# Design changes in a minibinder against a MarR family regulator

The target is a MarR family transcriptional regulator from Streptococcus.

Target sequence: MNSIRKQFSDLYDKALIRYQTSPLRSTDFPDMSANEEHYIDILYGLGQTTLTEFSEKAKISKPAATRIIHAFLKKGYLEKTPSQTDKRVFYLELIPDLQEHCRKNFQLADTIFSDMLLVLTEEERDQLSYLITKVNKEFDA

Starting binder sequence: SGAYRILMIYKIFYVIYSALFESQLDEEEKEVMKEIKEIFDEAEKNKYADVNEETLKRLRDLRKKL

The two are predicted to dock like this:
Amino acid sequence: MNSIRKQFSDLYDKALIRYQTSPLRSTDFPDMSANEEHYIDILYGLGQTTLTEFSEKAKISKPAATRIIHAFLKKGYLEKTPSQTDKRVFYLELIPDLQEHCRKNFQLADTIFSDMLLVLTEEERDQLSYLITKVNKEFDA
Amino acid sequence: SGAYRILMIYKIFYVIYSALFESQLDEEEKEVMKEIKEIFDEAEKNKYADVNEETLKRLRDLRKKL
């Protein structure tokens, strides 16, 4: 059966293979564990942040967040900047090399999926956008 | 290692596939989807501490059954 289900699975498999084999994928931090990557992705999404904001976004306790932040500071993954308005407050941000690592890998994934849509004509992309928008209006979480 | 990012790509596939096609699955495929969900639920529960290349291999093998 050449169903939409089969087509979706095949398309997704092609996209995943392109991601995994792309020379554009950053491997600058190859020893980072999946646990560390999870928290690094959260920090990347937050940008400049505080311990409290990180703890809330990651859905972990402040003591757990403190341990993670201390480990990342020791590894040189984070920069710490004091607040100009409250010297007891520190802002946290990923070092530029790690920001670039994350940016490259997010951009690669986005590019692969957008490139798949370029096989469509402009009219076909407009039709797809209309259908997705229609479904999104009627689907409420 | 990049395992977390690849796991998240598999999770996106699972969420979309389930939302679109769950009603079309036979019983064997439903068991496959349940097993995939368990891998994601356990990984999230453990804050991805146990996610590695074996996890990704298992997901890849399960997805091929769909």

All structures and binding outcomes here are computed by a model that evaluates predicted interfaces; none is measured.

## p.Ser1Leu, p.Gly2Lys, p.Tyr4Leu and p.Tyr48His

With these four changes, the variant is predicted to bind far worse than the starting design, which remains the current lead. Binder Ser1 and Gly2 originally hydrogen-bond to the target, while Tyr4 and Tyr48 both lie against target Ala34 and His38. Replacing both tyrosines may undermine that patch, but the variant cannot be placed reliably, so its contacts are unknown.

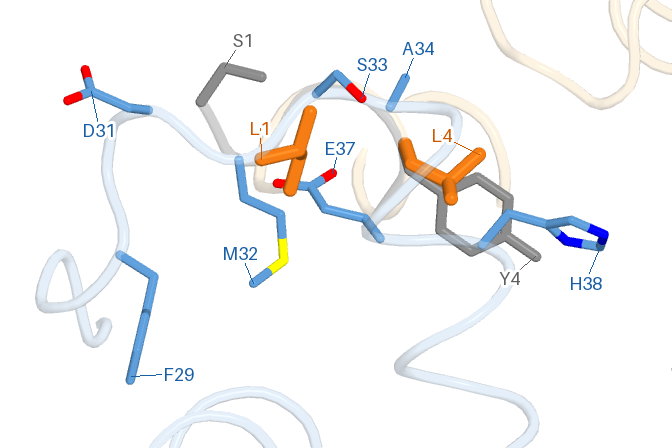
Changes p.Ser1Leu and p.Tyr4Leu are overlaid on the earlier pose near target Met32, Glu37 and His38, with old side chains gray, new ones orange and target residues blue. In every panel, a dashed line is a polar contact in that particular model; the description keeps to bonds found in a majority of the models.

## p.Arg5His and p.Ile9Val

This pair is expected to leave affinity about the same and is not adopted. Binder Arg5 forms a salt bridge with target Asp41 and touches Tyr19 and Phe106; histidine instead hydrogen-bonds to Asp41 and rests on Glu37. The smaller binder Val9 loses target Tyr19 but adds a hydrogen bond from its backbone to Tyr12. Gains and losses may roughly cancel.

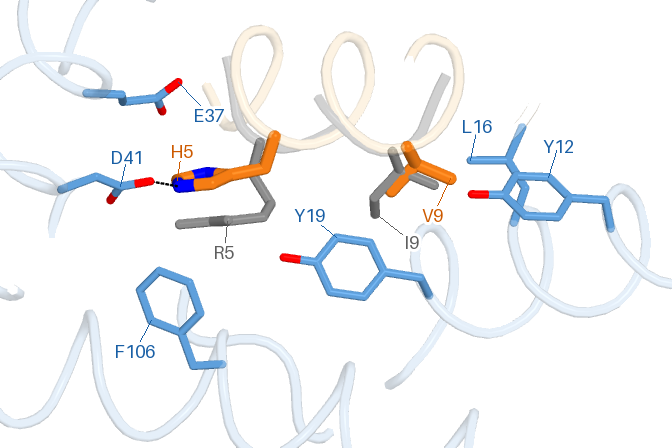
Changes p.Arg5His and p.Ile9Val appear with target Tyr12, Tyr19 and Asp41.

## p.Gly2Glu and p.Ala3Tyr

The calculation disfavors this pair. In the current lead, the backbones of binder Gly2 and Ala3 hydrogen-bond to target Glu37. A new carboxylate might repel that glutamate, and a bulky ring might crowd it, though no dependable pose emerges to check either idea.

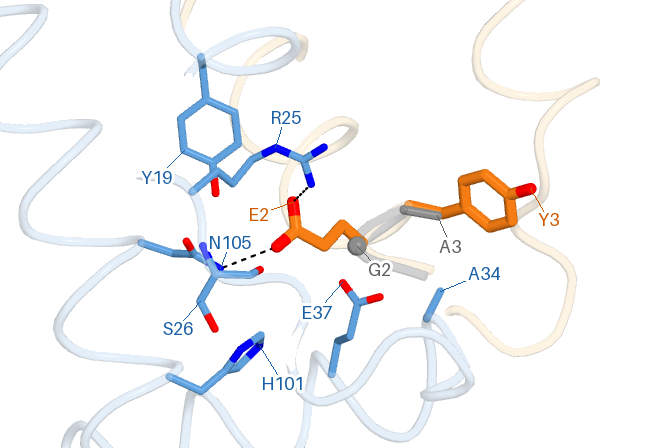
Changes p.Gly2Glu and p.Ala3Tyr are shown with target Tyr19, Arg25 and Glu37.

## p.Phe21Trp and p.Glu29Trp

Introducing both tryptophans is expected to hurt binding. Binder Trp21 keeps the phenylalanine's partners, target Ile4, Arg5 and Phe8. In the binder's second helix, Trp29 lies against target Arg5 where Glu29 made a salt bridge. Losing the charge pair is a plausible cost, although the two changes are not tested apart.

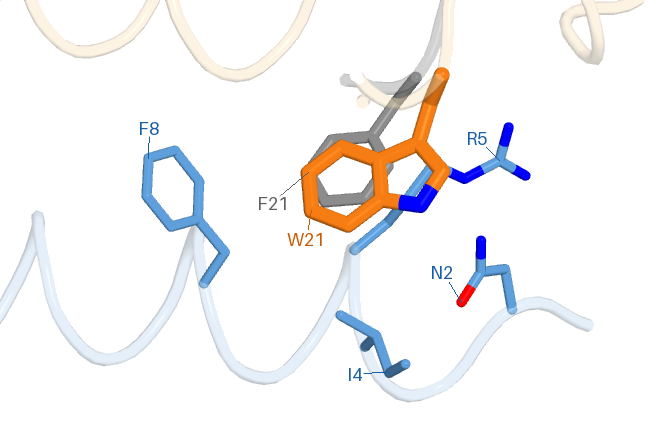
Change p.Phe21Trp is shown beside target Ile4, Arg5 and Phe8.

## p.Ile9Leu and p.Arg63Tyr

This variant is expected to be a weaker binder. Binder Ile9 normally fits among target Tyr12, Leu16 and Tyr19, while binder Arg63, on the third helix, pairs with target Asp13. Leucine alters the branching, and tyrosine cannot supply the positive charge. Either could matter, as the new arrangement is uncertain.

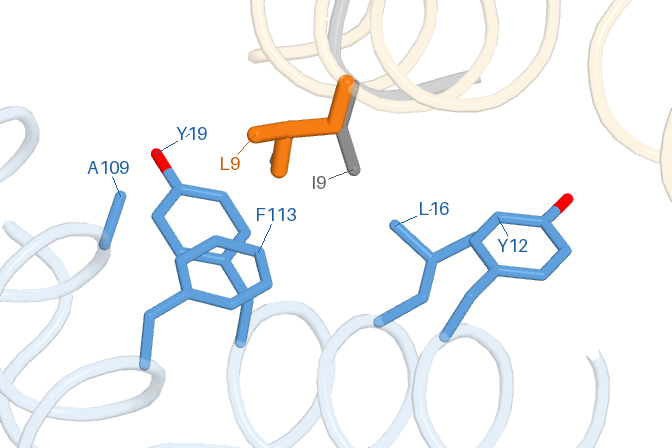
Change p.Ile9Leu appears among target Tyr12, Leu16 and Tyr19.

## p.Tyr17Asp and p.Leu25Met

Together these changes are expected to reduce affinity sharply. Binder Tyr17 covers target Arg5 and Phe8, and binder Leu25 also leans on that arginine. Aspartate could attract arginine in principle, but it lacks the ring's broad surface and probably suits the nonpolar Phe8 poorly. The model settles on no trustworthy pose.

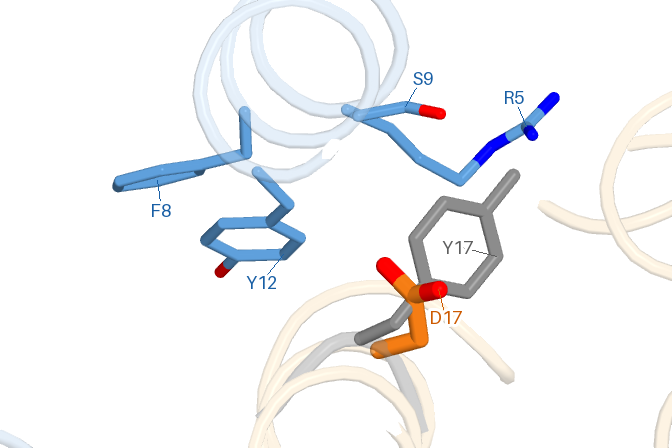
Change p.Tyr17Asp is drawn with target Arg5, Phe8, Ser9 and Tyr12.

## p.Tyr4Phe and p.Leu25Ala

The variant carrying this pair is predicted to bind worse. Binder Tyr4 hydrogen-bonds to target His38, which a phenylalanine side chain cannot do, and alanine shortens the binder side chain that reaches target Arg5. Either trimming may be responsible; the resulting contacts cannot be assigned with confidence.

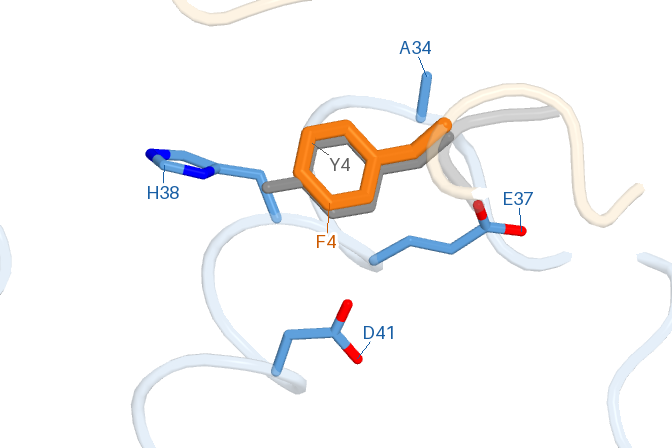
Change p.Tyr4Phe is shown with target Ala34, Glu37, His38 and Asp41.

## p.Glu29Asp and p.Val51Pro

These changes are strongly disfavored by the calculation. Aspartate keeps the charge of binder Glu29 but may fall short of its partner, target Arg5. Proline may distort the binder loop where Val51 meets target Ala34. Without a reliable pose, both explanations remain conjecture.

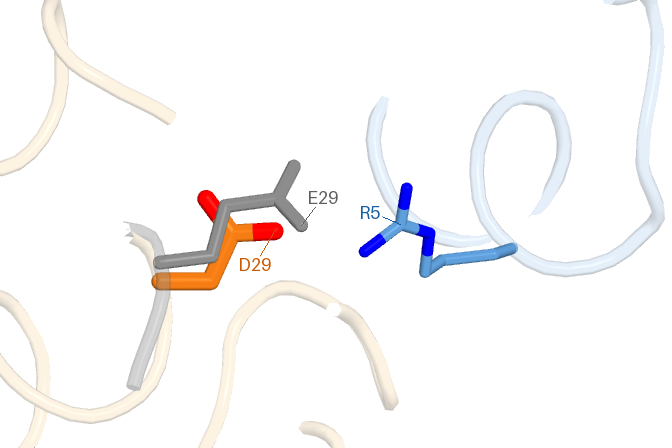
Change p.Glu29Asp is overlaid on the earlier pose beside target Arg5.

## p.Ile9Met and p.Ile12Gly

This variant is predicted to bind better and becomes the current lead. Binder Met9 retains contact with target Leu16 and Tyr19, while target Tyr12 now hydrogen-bonds to the backbones of binder Met9 and Phe13. Binder Ile12 had no consistent target contact, and Gly12 only grazes target Tyr12. Removing bulk may let that tyrosine approach the helix, with flexible methionine fitting alongside, but neither change can be credited alone.

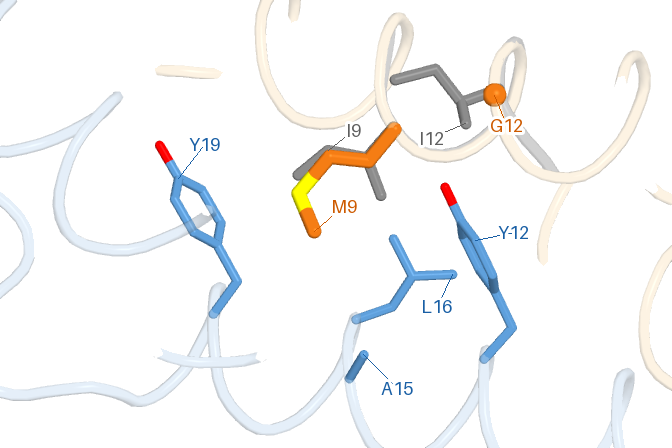
Changes p.Ile9Met and p.Ile12Gly appear with target Tyr12, Ala15, Leu16 and Tyr19.

## p.Arg5Met, p.Leu25Met, p.Tyr48Ser and p.Ala49Leu

This combination is expected to be a much weaker binder than the new lead. It removes binder Arg5's charge, which pairs with target Asp41, and binder Tyr48's ring, which covers target Ala34 and His38. It also alters loop residues beside target Arg5 and Asn35. The missing ring is a plausible cause, but the pose is too uncertain to tell.

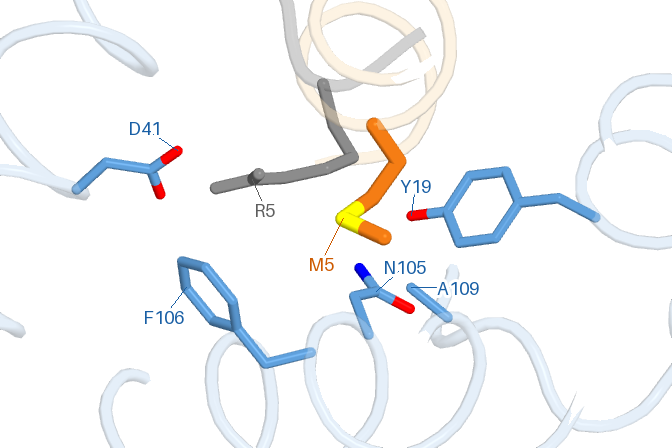
Change p.Arg5Met is overlaid on the earlier pose near target Tyr19, Asp41 and Phe106.

## p.Tyr10His and p.Tyr48Thr

Replacing these tyrosines is expected to hurt binding badly. Binder Tyr10 rests on target Leu16, and binder Tyr48 on target Ala34 and His38. The smaller replacements probably cover those surfaces less well, although the model cannot say where they end up.

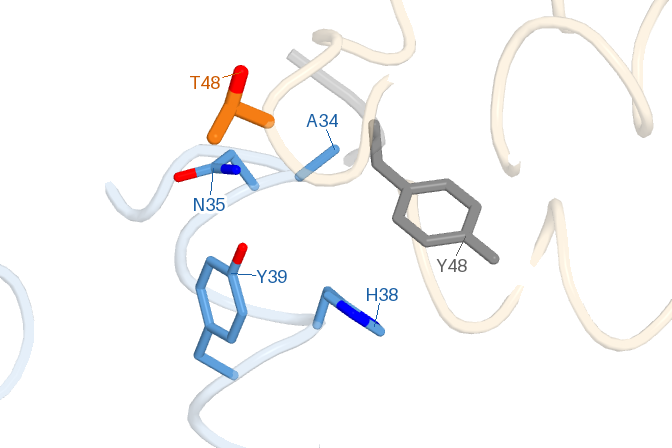
Change p.Tyr48Thr is overlaid on the earlier pose near target Ala34, Asn35 and His38.

## p.Ile6Leu and p.Tyr48Asp

The calculation heavily disfavors this variant. Leucine reshapes the binder side chain touching target Tyr19 and Gln20, while aspartate puts a short, charged group in place of binder Tyr48. No convincing complex results. Every variant lacking Tyr48 so far fares much worse, suggesting that the ring matters, though it is never changed alone.

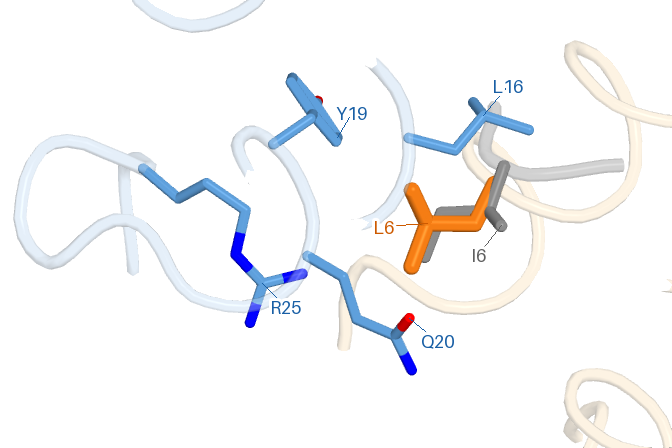
Change p.Ile6Leu is shown with target Leu16, Tyr19 and Gln20.

## p.Tyr4His, p.Tyr10Arg, p.Glu29Arg and p.Arg63Lys

These four changes are expected to reduce affinity greatly. Reversing the charge at binder position 29 could turn attraction to target Arg5 into repulsion. The binder also gives up tyrosines facing target His38 and Leu16, and lysine may not reproduce arginine's bonds to target Ser9 and Asp13. The new contacts are unresolved.

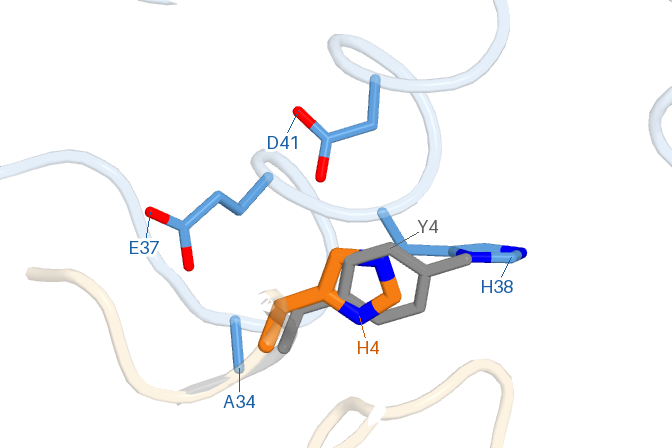
Change p.Tyr4His appears beside target Ala34, Glu37, His38 and Asp41.

## p.Gln24Leu and p.Ala49Ser

This pair is expected to enhance affinity, and both changes join the current lead. At the end of the binder's first helix, Gln24 only brushes target Arg5, whereas Leu24 settles against target Met1. Binder Ser49, like the alanine before it, hardly reaches target Asn35. The added nonpolar contact is therefore the likelier explanation, though it is not isolated.

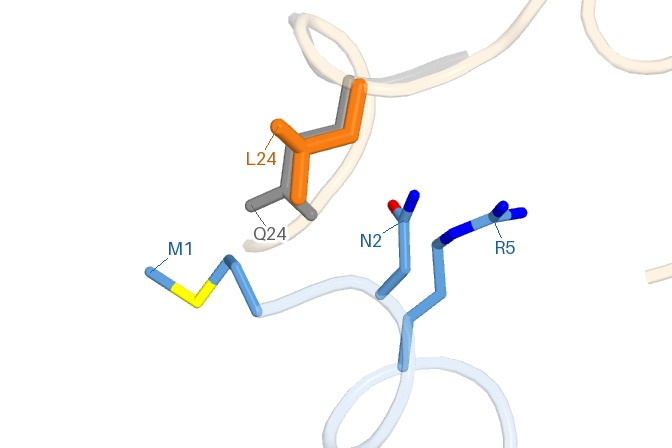
Change p.Gln24Leu is drawn with target Met1, Asn2 and Arg5.

## p.Gly2Pro and p.Met9Ser

With these changes, the design is predicted to bind far worse. Proline lacks the backbone NH that binder Gly2 can offer target Glu37. Serine is small and polar, and probably cannot replace binder Met9 against target Leu16 and Tyr19. Both readings rest on the lead's structure, since the variant's is unreliable.

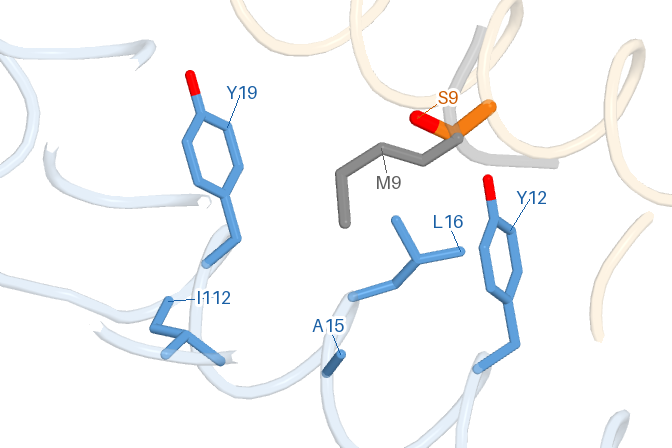
Change p.Met9Ser is shown among target Tyr12, Leu16 and Tyr19.

## p.Arg5Met, p.Val32Ala, p.Ile36Met and p.Lys47His

This variant is expected to be a stronger binder, and all four changes pass into the current lead. Binder Met5 gives up the salt bridge to target Asp41 but stays against Tyr19 and Phe106, suggesting that nonpolar reach suffices here. Binder His47 keeps the backbone hydrogen bond to target Asn35 and adds contact with Tyr39. Binder positions 32 and 36 have no lasting target contact before or after, so any contribution is presumably indirect. The earlier setback involving p.Arg5Met now seems more likely due to its companions.

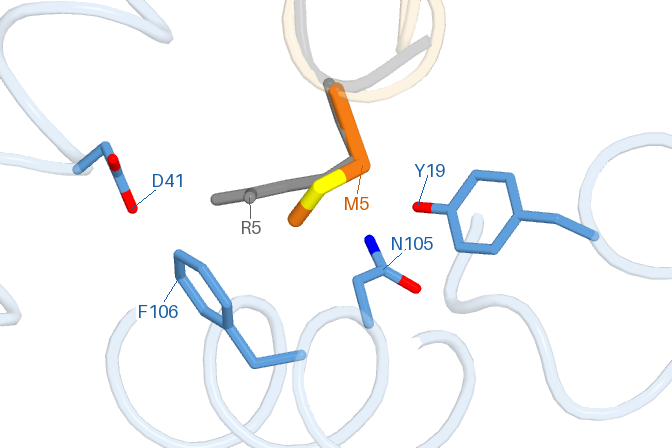
Change p.Arg5Met appears with target Tyr19, Asp41, Asn105 and Phe106.

## p.Met9Tyr and p.Phe21Asn

This pair is strongly disfavored by the calculation. Binder Met9 now reaches target Phe113 as well as Leu16 and Tyr19, and a rigid tyrosine may fit there poorly. Asparagine removes the binder ring lying against target Ile4, Arg5 and Phe8. Both nonpolar patches may suffer, but no clear pose is obtained.

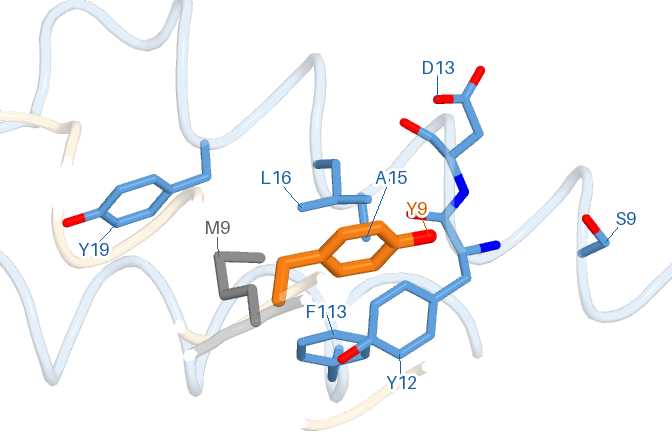
Change p.Met9Tyr is overlaid on the earlier pose near target Tyr12, Leu16, Tyr19 and Phe113.

## p.Phe21Tyr and p.Val51Leu

These two changes are expected to hurt binding severely. Binder Tyr21 keeps target Arg5 but loses Ile4 and Phe8, perhaps because its hydroxyl is hard to bury there. Binder Leu51 touches target Ala34 as valine did. Elsewhere, binder Leu24 leaves target Met1, and binder Tyr48 loses its backbone hydrogen bond with target Asn35, so both ends of the interface appear disturbed.

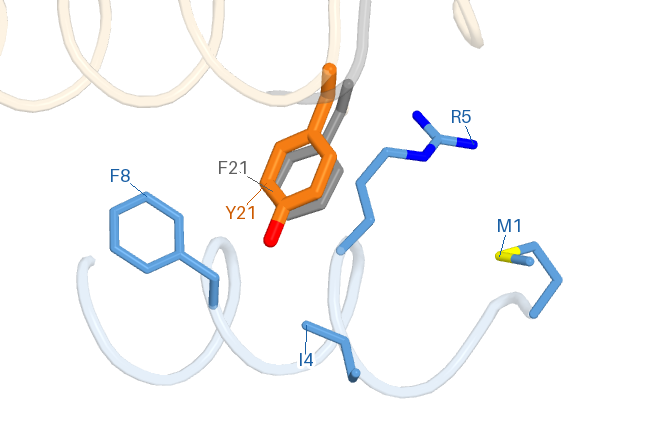
Change p.Phe21Tyr is shown with target Met1, Ile4, Arg5 and Phe8.

## p.Met9Phe and p.His47Gly

This variant is predicted to bind worse, so the current lead stands. Binder Phe9 keeps methionine's partners and adds packing against target Tyr12 and Ala109, but binder Ile6 loses target Tyr19. Binder Gly47 preserves the backbone bond to target Asn35 while giving up Tyr39. Those losses, or a looser loop, may outweigh the gains.

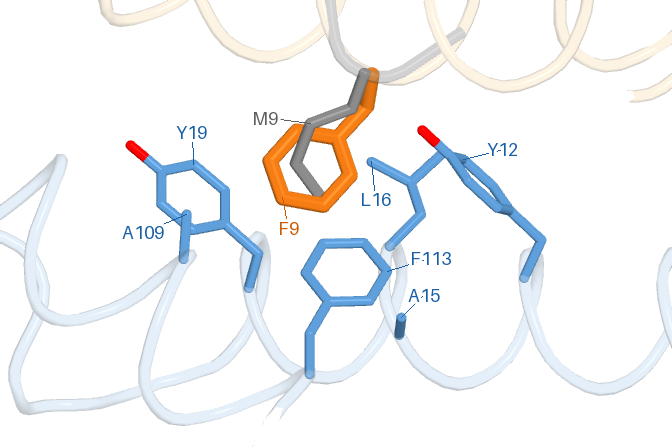
Change p.Met9Phe appears among target Tyr12, Leu16, Tyr19, Ala109 and Phe113.

## The design with the retained changes

The best design carries p.Arg5Met, p.Ile9Met, p.Ile12Gly, p.Gln24Leu, p.Val32Ala, p.Ile36Met, p.Lys47His and p.Ala49Ser. It is predicted to bind far better than the starting design, with a confidently modelled interface.

Final binder sequence: SGAYMILMMYKGFYVIYSALFESLLDEEEKEAMKEMKEIFDEAEKNHYSDVNEETLKRLRDLRKKL

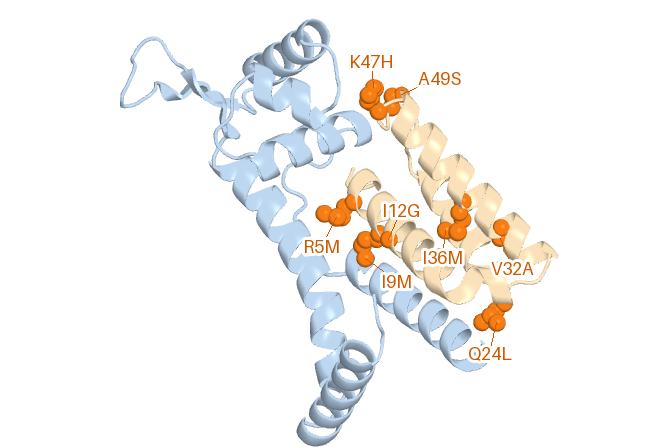
The whole final complex shows the target in pale blue and the binder in pale orange, with side chains that differ from the start as orange spheres.

## What this target wants from a binder

The predictions favor a first helix with a long nonpolar and aromatic face. Binder Met5, Ile6, Met9 and Tyr10 cover the region around target Leu16 and Tyr19. Binder Phe13, Ile16, Tyr17 and Phe21 gather around target Phe8, and binder Leu24 extends the surface to target Met1. Flexible methionine at binder position 9, paired with glycine at 12, is the favored combination among those tried.

Around target Ala34 and His38, the calculation favors keeping binder Tyr4 and Tyr48, with binder His47 reaching target Tyr39 and a small Gly2 offering its backbone to target Glu37. It also favors an acid at binder position 29 for target Arg5 and Lys6, and arginine at binder position 63 for target Asp13. The salt bridge to target Asp41 appears dispensable.

Disfavored variants replace the interface tyrosines, put polar groups at binder position 21, crowd the binder's N terminus, introduce proline into contacting loops or disturb the retained salt bridges. Because every variant combines changes, each of these preferences is an inference about a position rather than an isolated effect.